Student: The target is a GNAT family N-acetyltransferase from a Paracoccaceae bacterium, or possibly one domain of it, and the binder is a 63-residue minibinder.
Target sequence: MTNPDSSLMLKQATLYDQDKIYRWLACSDATPEMLGPPTFPDAPVPTYEEFCDDYNDEAFLDHGDFRLFLIVVDQEEIGAVSYFIRDQVAELDLWIASKHNWNKGYGSSALITAIGKLKREEKVDILIIRPSARNKRAVASYQKAGFEHYNPDKHDIPQWCLTENLDYEDAVVLVQFVNDPIL
Starting binder: MKFSYEFLTDSSKLTSAERYELKKVQRELRKKYKAKGLSYYEVEDENGEMRRFPQQPSRFSFI

Folding the sequences together gives this model.
């Protein structure tokens, strides 16, 4: 396993993938380590109905402000990555479905690939991802993909990035700027 | 309602119980506006003005 970037690609998710993505979230060996007790009692596993209400037919469109992709490595679908665009900010989200695919750089590689796609296809200035600080593995993976903790002394970002729809009491805001300004 | 607007604009200070109630309110608002074919929902702020919020799917929350 030397360069997952060269074998990793993103495939547009379609509504036929809805059930599979739910099973990755709710029914994999990763599920108890990422959702629900003991580590995340405040982030319960969604019911199928809750998931499908959020990830309805509009979530699987190949255009618009929300995009969802399957992560494919050597023809195996290993997870999902998404982005949502608001105010020229893209908020990314990521799930690697099975623990045997962890610690191979696939999370960082999927984010780097999605960011490349964003830069080519979308008008965004700022990238964010907002995990729980409890999830050290995720934070480290995101930093490897070029995210850093938001520092208000260096840049401003829209207020909603800091305050709206935070999933966790200990959420952190990790940022990346698409075009670094000249100092 | 004004209570809901403040929680929608700043969820950083919510208790677990308030966060749960906010999610319930958001779900009902999203269902109502989606049934109308709208890509947003609206909530009245403390001044009586309607403010729009996008209909974003919930995050997976993790790797």
């Amino acid at each position: 396993m030397t360069n997952p970037d060269s074998s990793l690609m993103l495939k547009q998710a379609t509504l036929y993938d809805q059930d599979k993505i739910y099973r990755w979230l709710a029914c994999s060996d990763a599920t108890p380590e990422m959702l629900g007790p003991p580590t995340f009692p405040d982030a319960p596993v969604p019911t199928y109905e809750e998931f499908c209400d959020d990830y309805n037919d509009e979530a699987f469109l190949d255009h618009g402000d929300f995009r969802l992709f399957l992560i494919v490595v050597d023809q195996e679908e290993i997870g999902a990555v998404s982005y949502f665009i608001r105010d020229q900010v893209a908020e990314l989200d990521l799930w690697i479905a099975s623990k045997h695919n962890w610690n191979k750089g696939y999370g960082s590689s999927a984010l780097i690939t999605a960011i490349g796609k964003l830069k080519r296809e979308e008008k965004v200035d700022i990238l964010i991802i907002r995990p729980s600080a409890r999830n050290k593995r995720a934070v480290a993976s995101y930093q490897k993909a070029g995210f850093e903790h938001y520092n208000p002394d260096k840049h401003d970002i829209p207020q909603w990035c800091l305050t709206e729809n935070l999933d966790y009491e200990d959420a952190v805001v990790l940022v990346q700027f698409v075009n670094d300004p000249i100092l | 309602m004004k209570f809901s607007y403040e929680f929608l604009t700043d969820s950083s200070k919510l208790t677990s119980a308030e966060r749960y109630e906010l999610k319930k309110v958001q779900r009902e608002l999203r269902k109502k506006y989606k049934a109308k074919g709208l890509s947003y929902y609206e909530v009245e702020d403390e001044n009586g003005e309607m403010r729009r919020f996008p209909q974003q799917p919930s995050r997976f929350s993790f790797i």
What is the site like?

Tutor: It combines acidic target residues, including E50, D53, D54, E91, D93 and D167, with a hydrophobic patch around L25, F51, Y55 and W95. The binder meets it mainly with its second helix and C-terminal loop. Structures and outcomes alike are computed here, not measured. Each step mutates the parent sequence, meaning the best design so far.

Student: Does the R27N variant bind the target less well than the parent sequence?

Tutor: No, just as well in the prediction, so the parent sequence stays. Arginine in the second helix forms a salt bridge with the target's E50, while asparagine only grazes E50 and D54. That bridge appears dispensable.

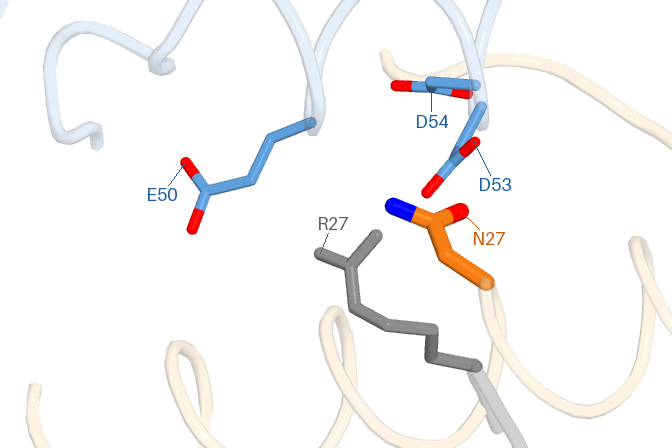
R27N near the target's E50, D53 and D54, with the old side chain gray, the new one orange and target residues blue. In every panel, a dashed line is a polar contact in that particular model; the text follows the consensus of the predictions, so the two can differ.

Student: True or false: the Q26A variant binds less tightly.

Tutor: True, it is predicted to bind less tightly and is dropped. Glutamine on the same helix hydrogen-bonds to the target's N165. Alanine has no polar side chain and keeps no lasting contact, which probably explains the loss.

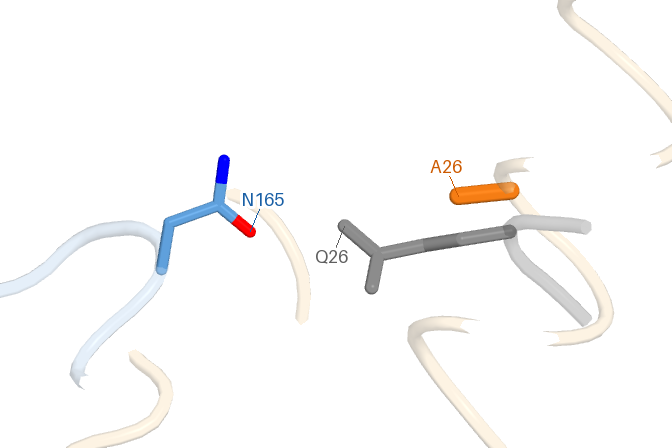
Q26A beside the target's N165.

Student: State how R27H alters the interaction with the target.

Tutor: The predicted interaction is enhanced, and R27H enters the parent sequence. Histidine gives up the salt bridge but, unlike asparagine, still rests against the target's E50. Elsewhere, the binder's R19 gains contact with the target's D167 and Y168, and its K23 bonds to the target's D42 backbone. The compact ring may let the helix settle better.

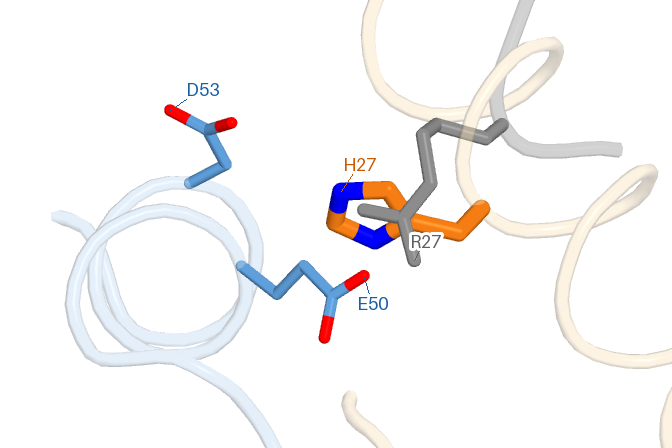
R27H with the target's E50 and D53.

Student: Could you help me understand how Q56Y affects recognition of the target?

Tutor: Predicted recognition suffers badly, so it is set aside. Both side chains lie against the target's F84 from the C-terminal loop, but tyrosine swaps glutamine's hydrogen bond to E91 for one to N165. The newly gained contacts of the binder's R19 and K23 also vanish, suggesting that the bulky ring shifts the binder.

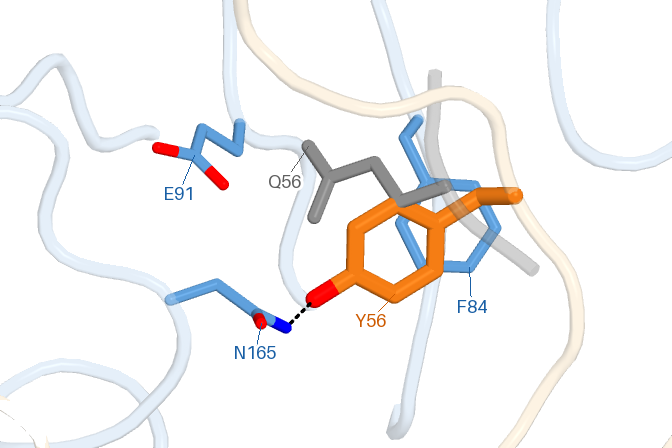
Q56Y among the target's F84, E91 and N165.

Student: Does I63T improve binding, or is it a liability?

Tutor: Neither; it is predicted to be neutral, and I63 stays. This terminal isoleucine touches the target's A138 and bonds through its backbone to W102. Threonine instead touches L94 and I96, with a backbone bond to R137. Being similarly branched, it may fit comparably well.

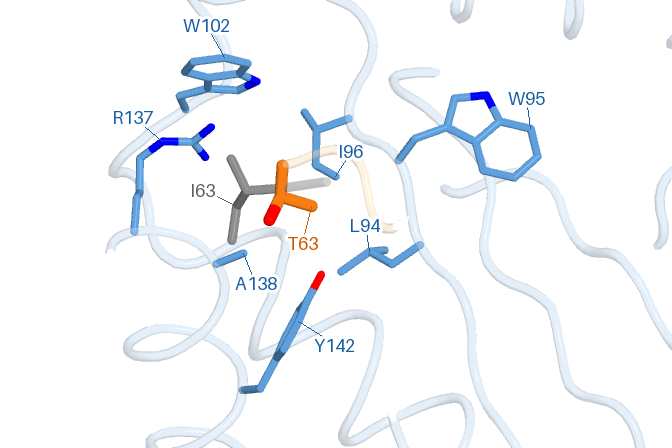
I63T with the target's L94, I96, W102, R137 and A138.

Student: Does the F53Y variant bind less well than the parent sequence?

Tutor: Yes, less well by prediction, so F53 remains. On the binder's second strand, phenylalanine just brushes the target's E164, and tyrosine brushes E164 and R86. The binder's R19 and K23 lose contact with the target's D167, but the local contacts don't explain why.

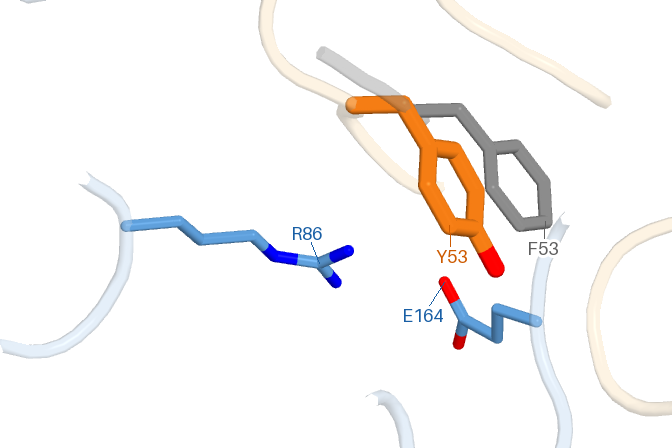
F53Y near the target's R86 and E164.

Student: True or false: the R59Y variant binds less tightly.

Tutor: True, predicted binding is far weaker, and R59 is kept. This loop arginine forms salt bridges with the target's E91 and D167, lies against D93 and bonds to the N165 backbone. Tyrosine merely rests against D54. The acidic cluster seems to need a positive partner, even with the target's R130 nearby.

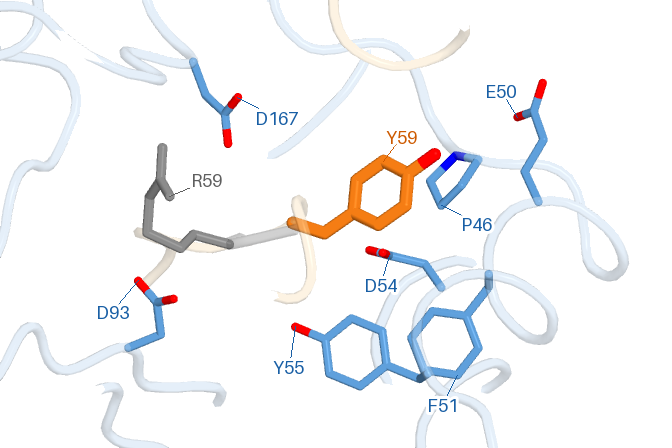
R59Y with the target's D54, D93 and D167.

Student: How does S58Q alter the interaction?

Tutor: The modelled interaction is enhanced, so S58Q joins R27H in the parent sequence. The loop backbone still bonds to the target's D54 and Y55, while the side-chain hydrogen bond moves from D54 to D167. Glutamine's longer reach may tie both sides of the site together. The binder's F62 also gains contact with the target's S28 and A30.

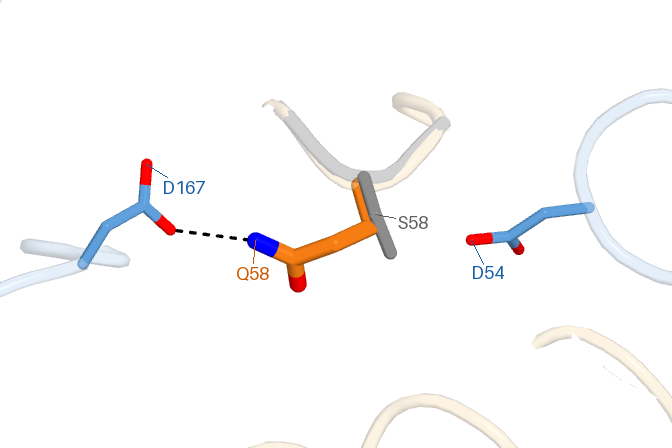
S58Q with the target's D54 and D167.

Student: I wonder what F60Y does to recognition.

Tutor: Predicted recognition looks essentially the same, so F60 stays. Either ring nestles among the target's L25, P46, F51, Y55 and W95, with the loop backbone bonded to D93 and Y168. The added hydroxyl finds no partner, and the shared ring probably does the work.

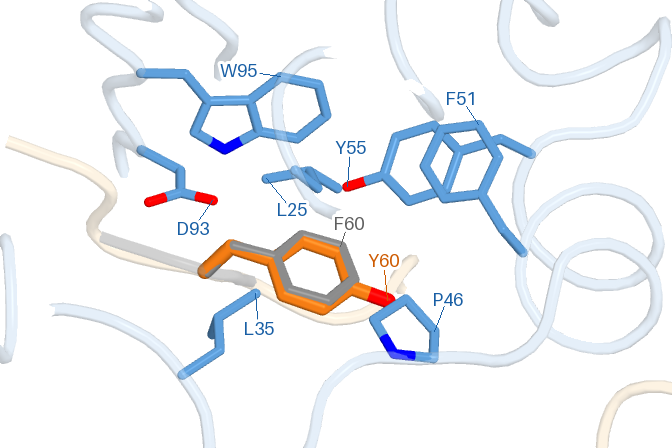
F60Y among the target's L25, P46, F51, Y55, D93 and W95.

Student: Is L8Q an improvement or a liability?

Tutor: Neither; the prediction is neutral, and it is not adopted. Leucine in the first helix only skims the target's E164, and glutamine skims E164 and N165. There is little direct contact to lose.

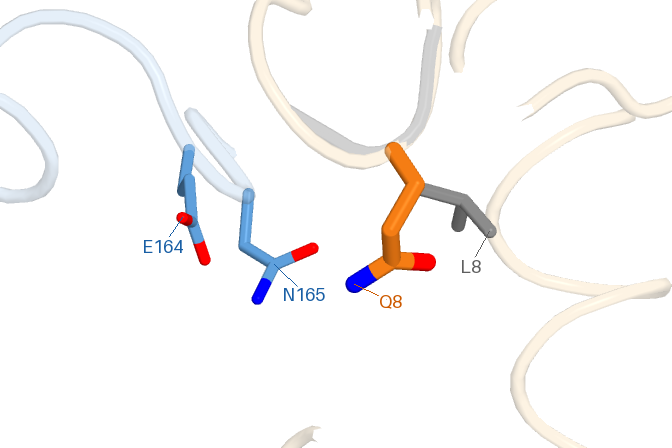
L8Q near the target's E164 and N165.

Student: Does the R30K variant bind less well?

Tutor: No, it is expected to bind just as well, and R30 remains. Lysine preserves the salt bridge from the second helix to the target's D54, so either positive side chain appears to serve.

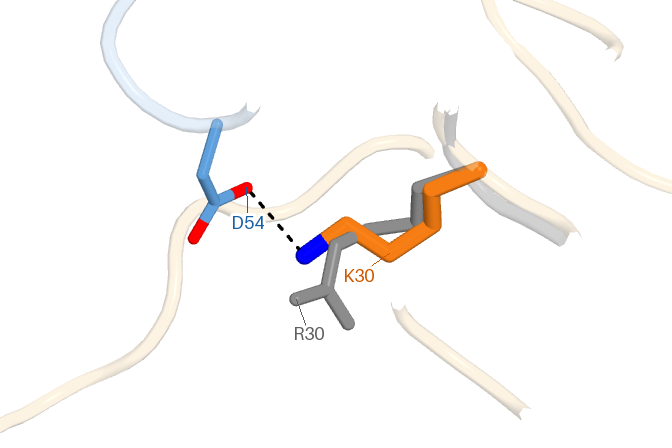
R30K beside the target's D54.

Student: True or false: the P57A variant binds less tightly.

Tutor: True, far less tightly in the prediction, so it is discarded. Alanine touches the target's Y55 and F66 just as proline does, yet the binder's R19 and K23 lose contact with the target's D167. Proline restricts the backbone, so it may hold the loop in a shape that positions the rest of the binder.

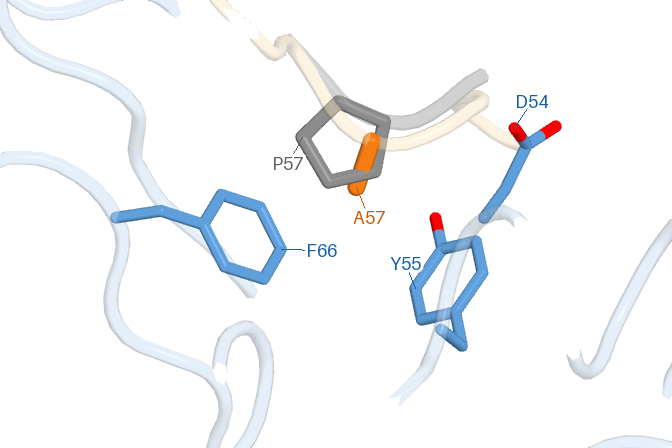
P57A with the target's D54, Y55 and F66.

Student: State how L8F changes the interaction.

Tutor: The computed interaction is enhanced, and L8F joins R27H and S58Q in the parent sequence. Phenylalanine, like leucine, makes only glancing contact with the target's E164, and nothing changes elsewhere. The contacts don't account for this gain.

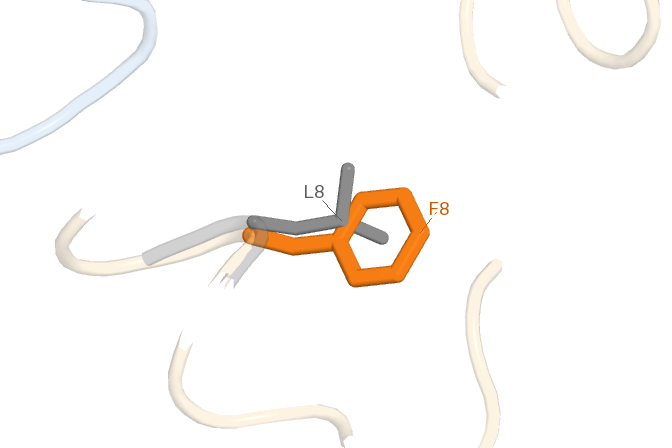
L8F, with no target residue close enough to be drawn.

Student: Could you explain the effect of K23I on recognition?

Tutor: Recognition is predicted to suffer severely, so K23 stays. From the second helix, lysine lies along the target's D167 and hydrogen-bonds to the backbones of D42 and D167. Isoleucine's side chain cannot make such bonds and hardly reaches D42. The binder's R19 and H27 lose contacts too, as though the helix has lost an anchor.

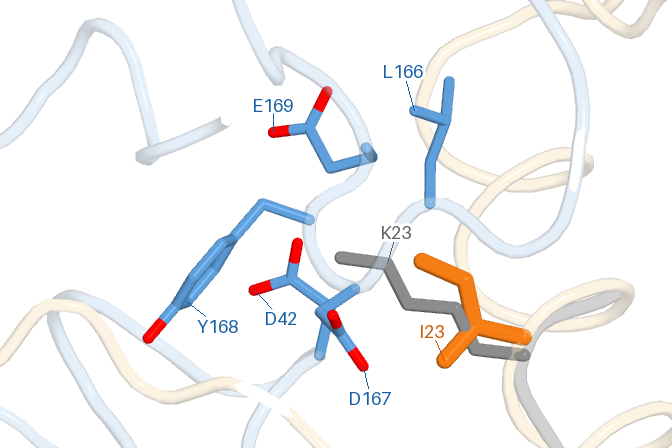
K23I near the target's D42 and D167, with the old binder laid onto the new pose.

Student: Does K31H improve binding, or is it a liability?

Tutor: It's a predicted liability and is left out. Lysine, further along that helix, forms salt bridges with the target's E49 and D53, whereas histidine only grazes D53. Shorter and mostly uncharged, it probably suits this acidic pair poorly.

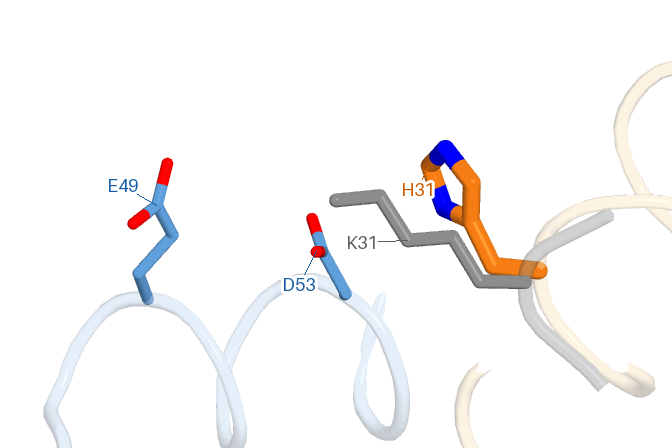
K31H with the target's E49 and D53.

Student: Does the R19Q variant bind less well than the parent sequence?

Tutor: No, about as well in the model, and R19 remains. Early in the second helix, arginine touches the target's D42, D167 and Y168 and bonds to the L166 backbone. Glutamine still touches D42 and Y168, and bonds to the Y168 backbone instead. A long polar side chain seems sufficient without the charge.

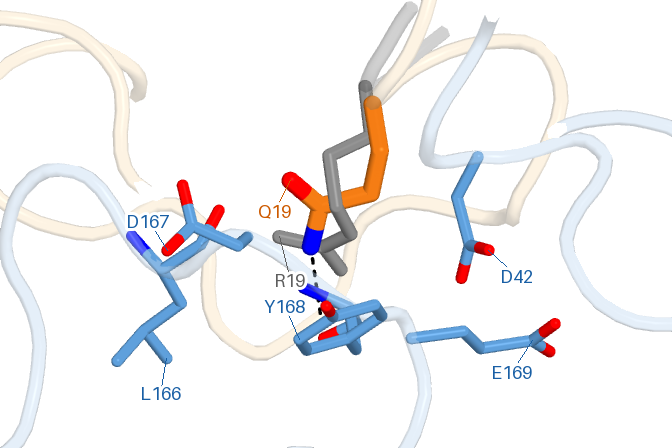
R19Q among the target's D42, L166, D167 and Y168.

Student: True or false: the I63R variant binds less tightly.

Tutor: True, predicted binding falls sharply, so I63 is retained. In the current parent sequence, isoleucine sits among the target's L94, W95, I96, A138 and Y142, with a backbone bond to R137. Arginine abandons these and touches M34, and distant contacts rearrange. Since threonine was tolerated, the likely problem is arginine's length or charge in a largely hydrophobic pocket.

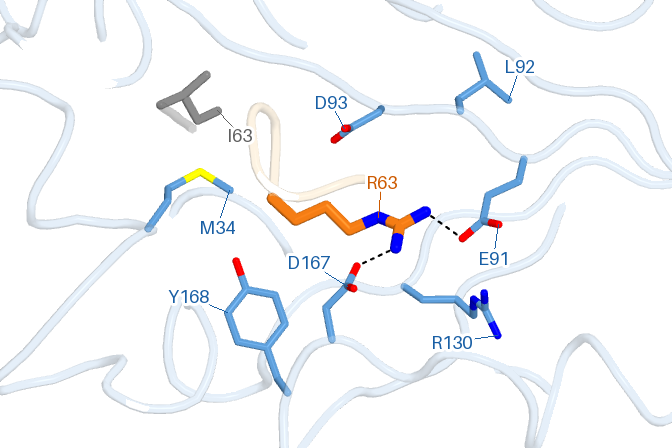
I63R with the target's M34, E91, D93 and R130, with the old binder laid onto the new pose.

Student: How does P57V alter the interaction?

Tutor: The predicted interaction is greatly diminished, and P57 stays. Valine keeps the contacts with the target's Y55 and F66 and adds D54, but the binder's R19 pulls away from the target's D167 and Y168. With alanine also faring badly, proline's rigidity seems to matter more than hydrophobic contact alone.

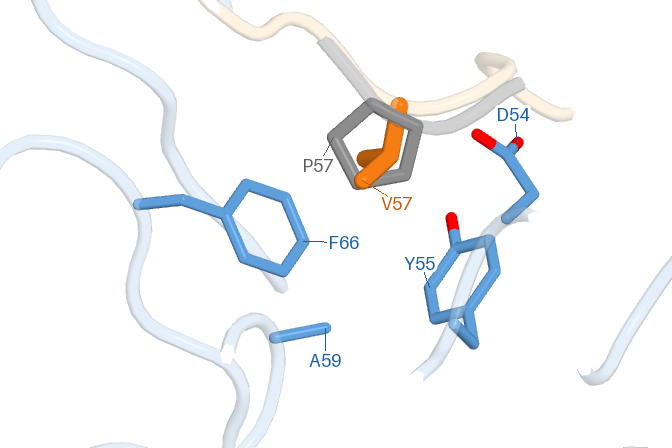
P57V with the target's D54, Y55 and F66.

Student: Which design is best overall?

Tutor: The one carrying L8F, R27H and S58Q. It is predicted to bind far better than the starting design, and its modelled interface is confident.
Final binder: MKFSYEFFTDSSKLTSAERYELKKVQHELRKKYKAKGLSYYEVEDENGEMRRFPQQPQRFSFI

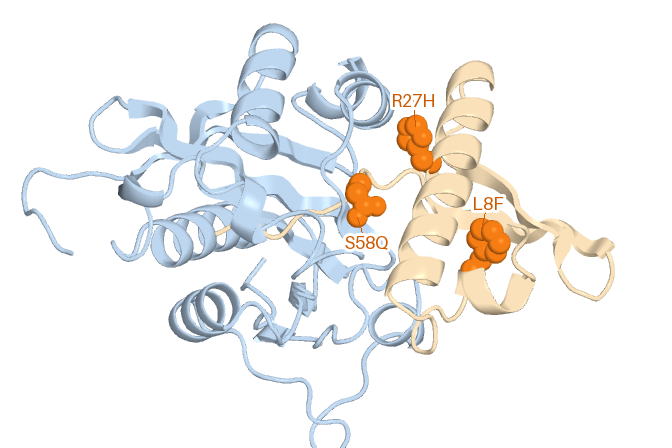
The final complex, with the target pale blue, the binder pale orange and side chains that differ from the start as orange spheres.

Student: So what does this target want from a binder?

Tutor: In the binder's C-terminal loop, the predictions favor glutamine at 56 for the target's E91, rigid proline at 57, glutamine at 58 for D167, and arginine at 59 for E91 and D167. The hydrophobic surfaces take either phenylalanine or tyrosine at 60 and a compact branched residue at 63. The binder's F62 also lies extensively against them, though no mutation tests it.

Along the second helix, they favor lysine at 23 and 31, glutamine at 26, histidine at 27, a positive charge at 30 and a long polar residue at 19. Phenylalanine is preferred at 8 and 53, for unclear reasons.

They argue most strongly against replacing the binder's P57, putting tyrosine at 56 or 59, isoleucine at 23 or arginine at 63. Removing the polar group at 26 or the lysine at 31 also carries a predicted cost.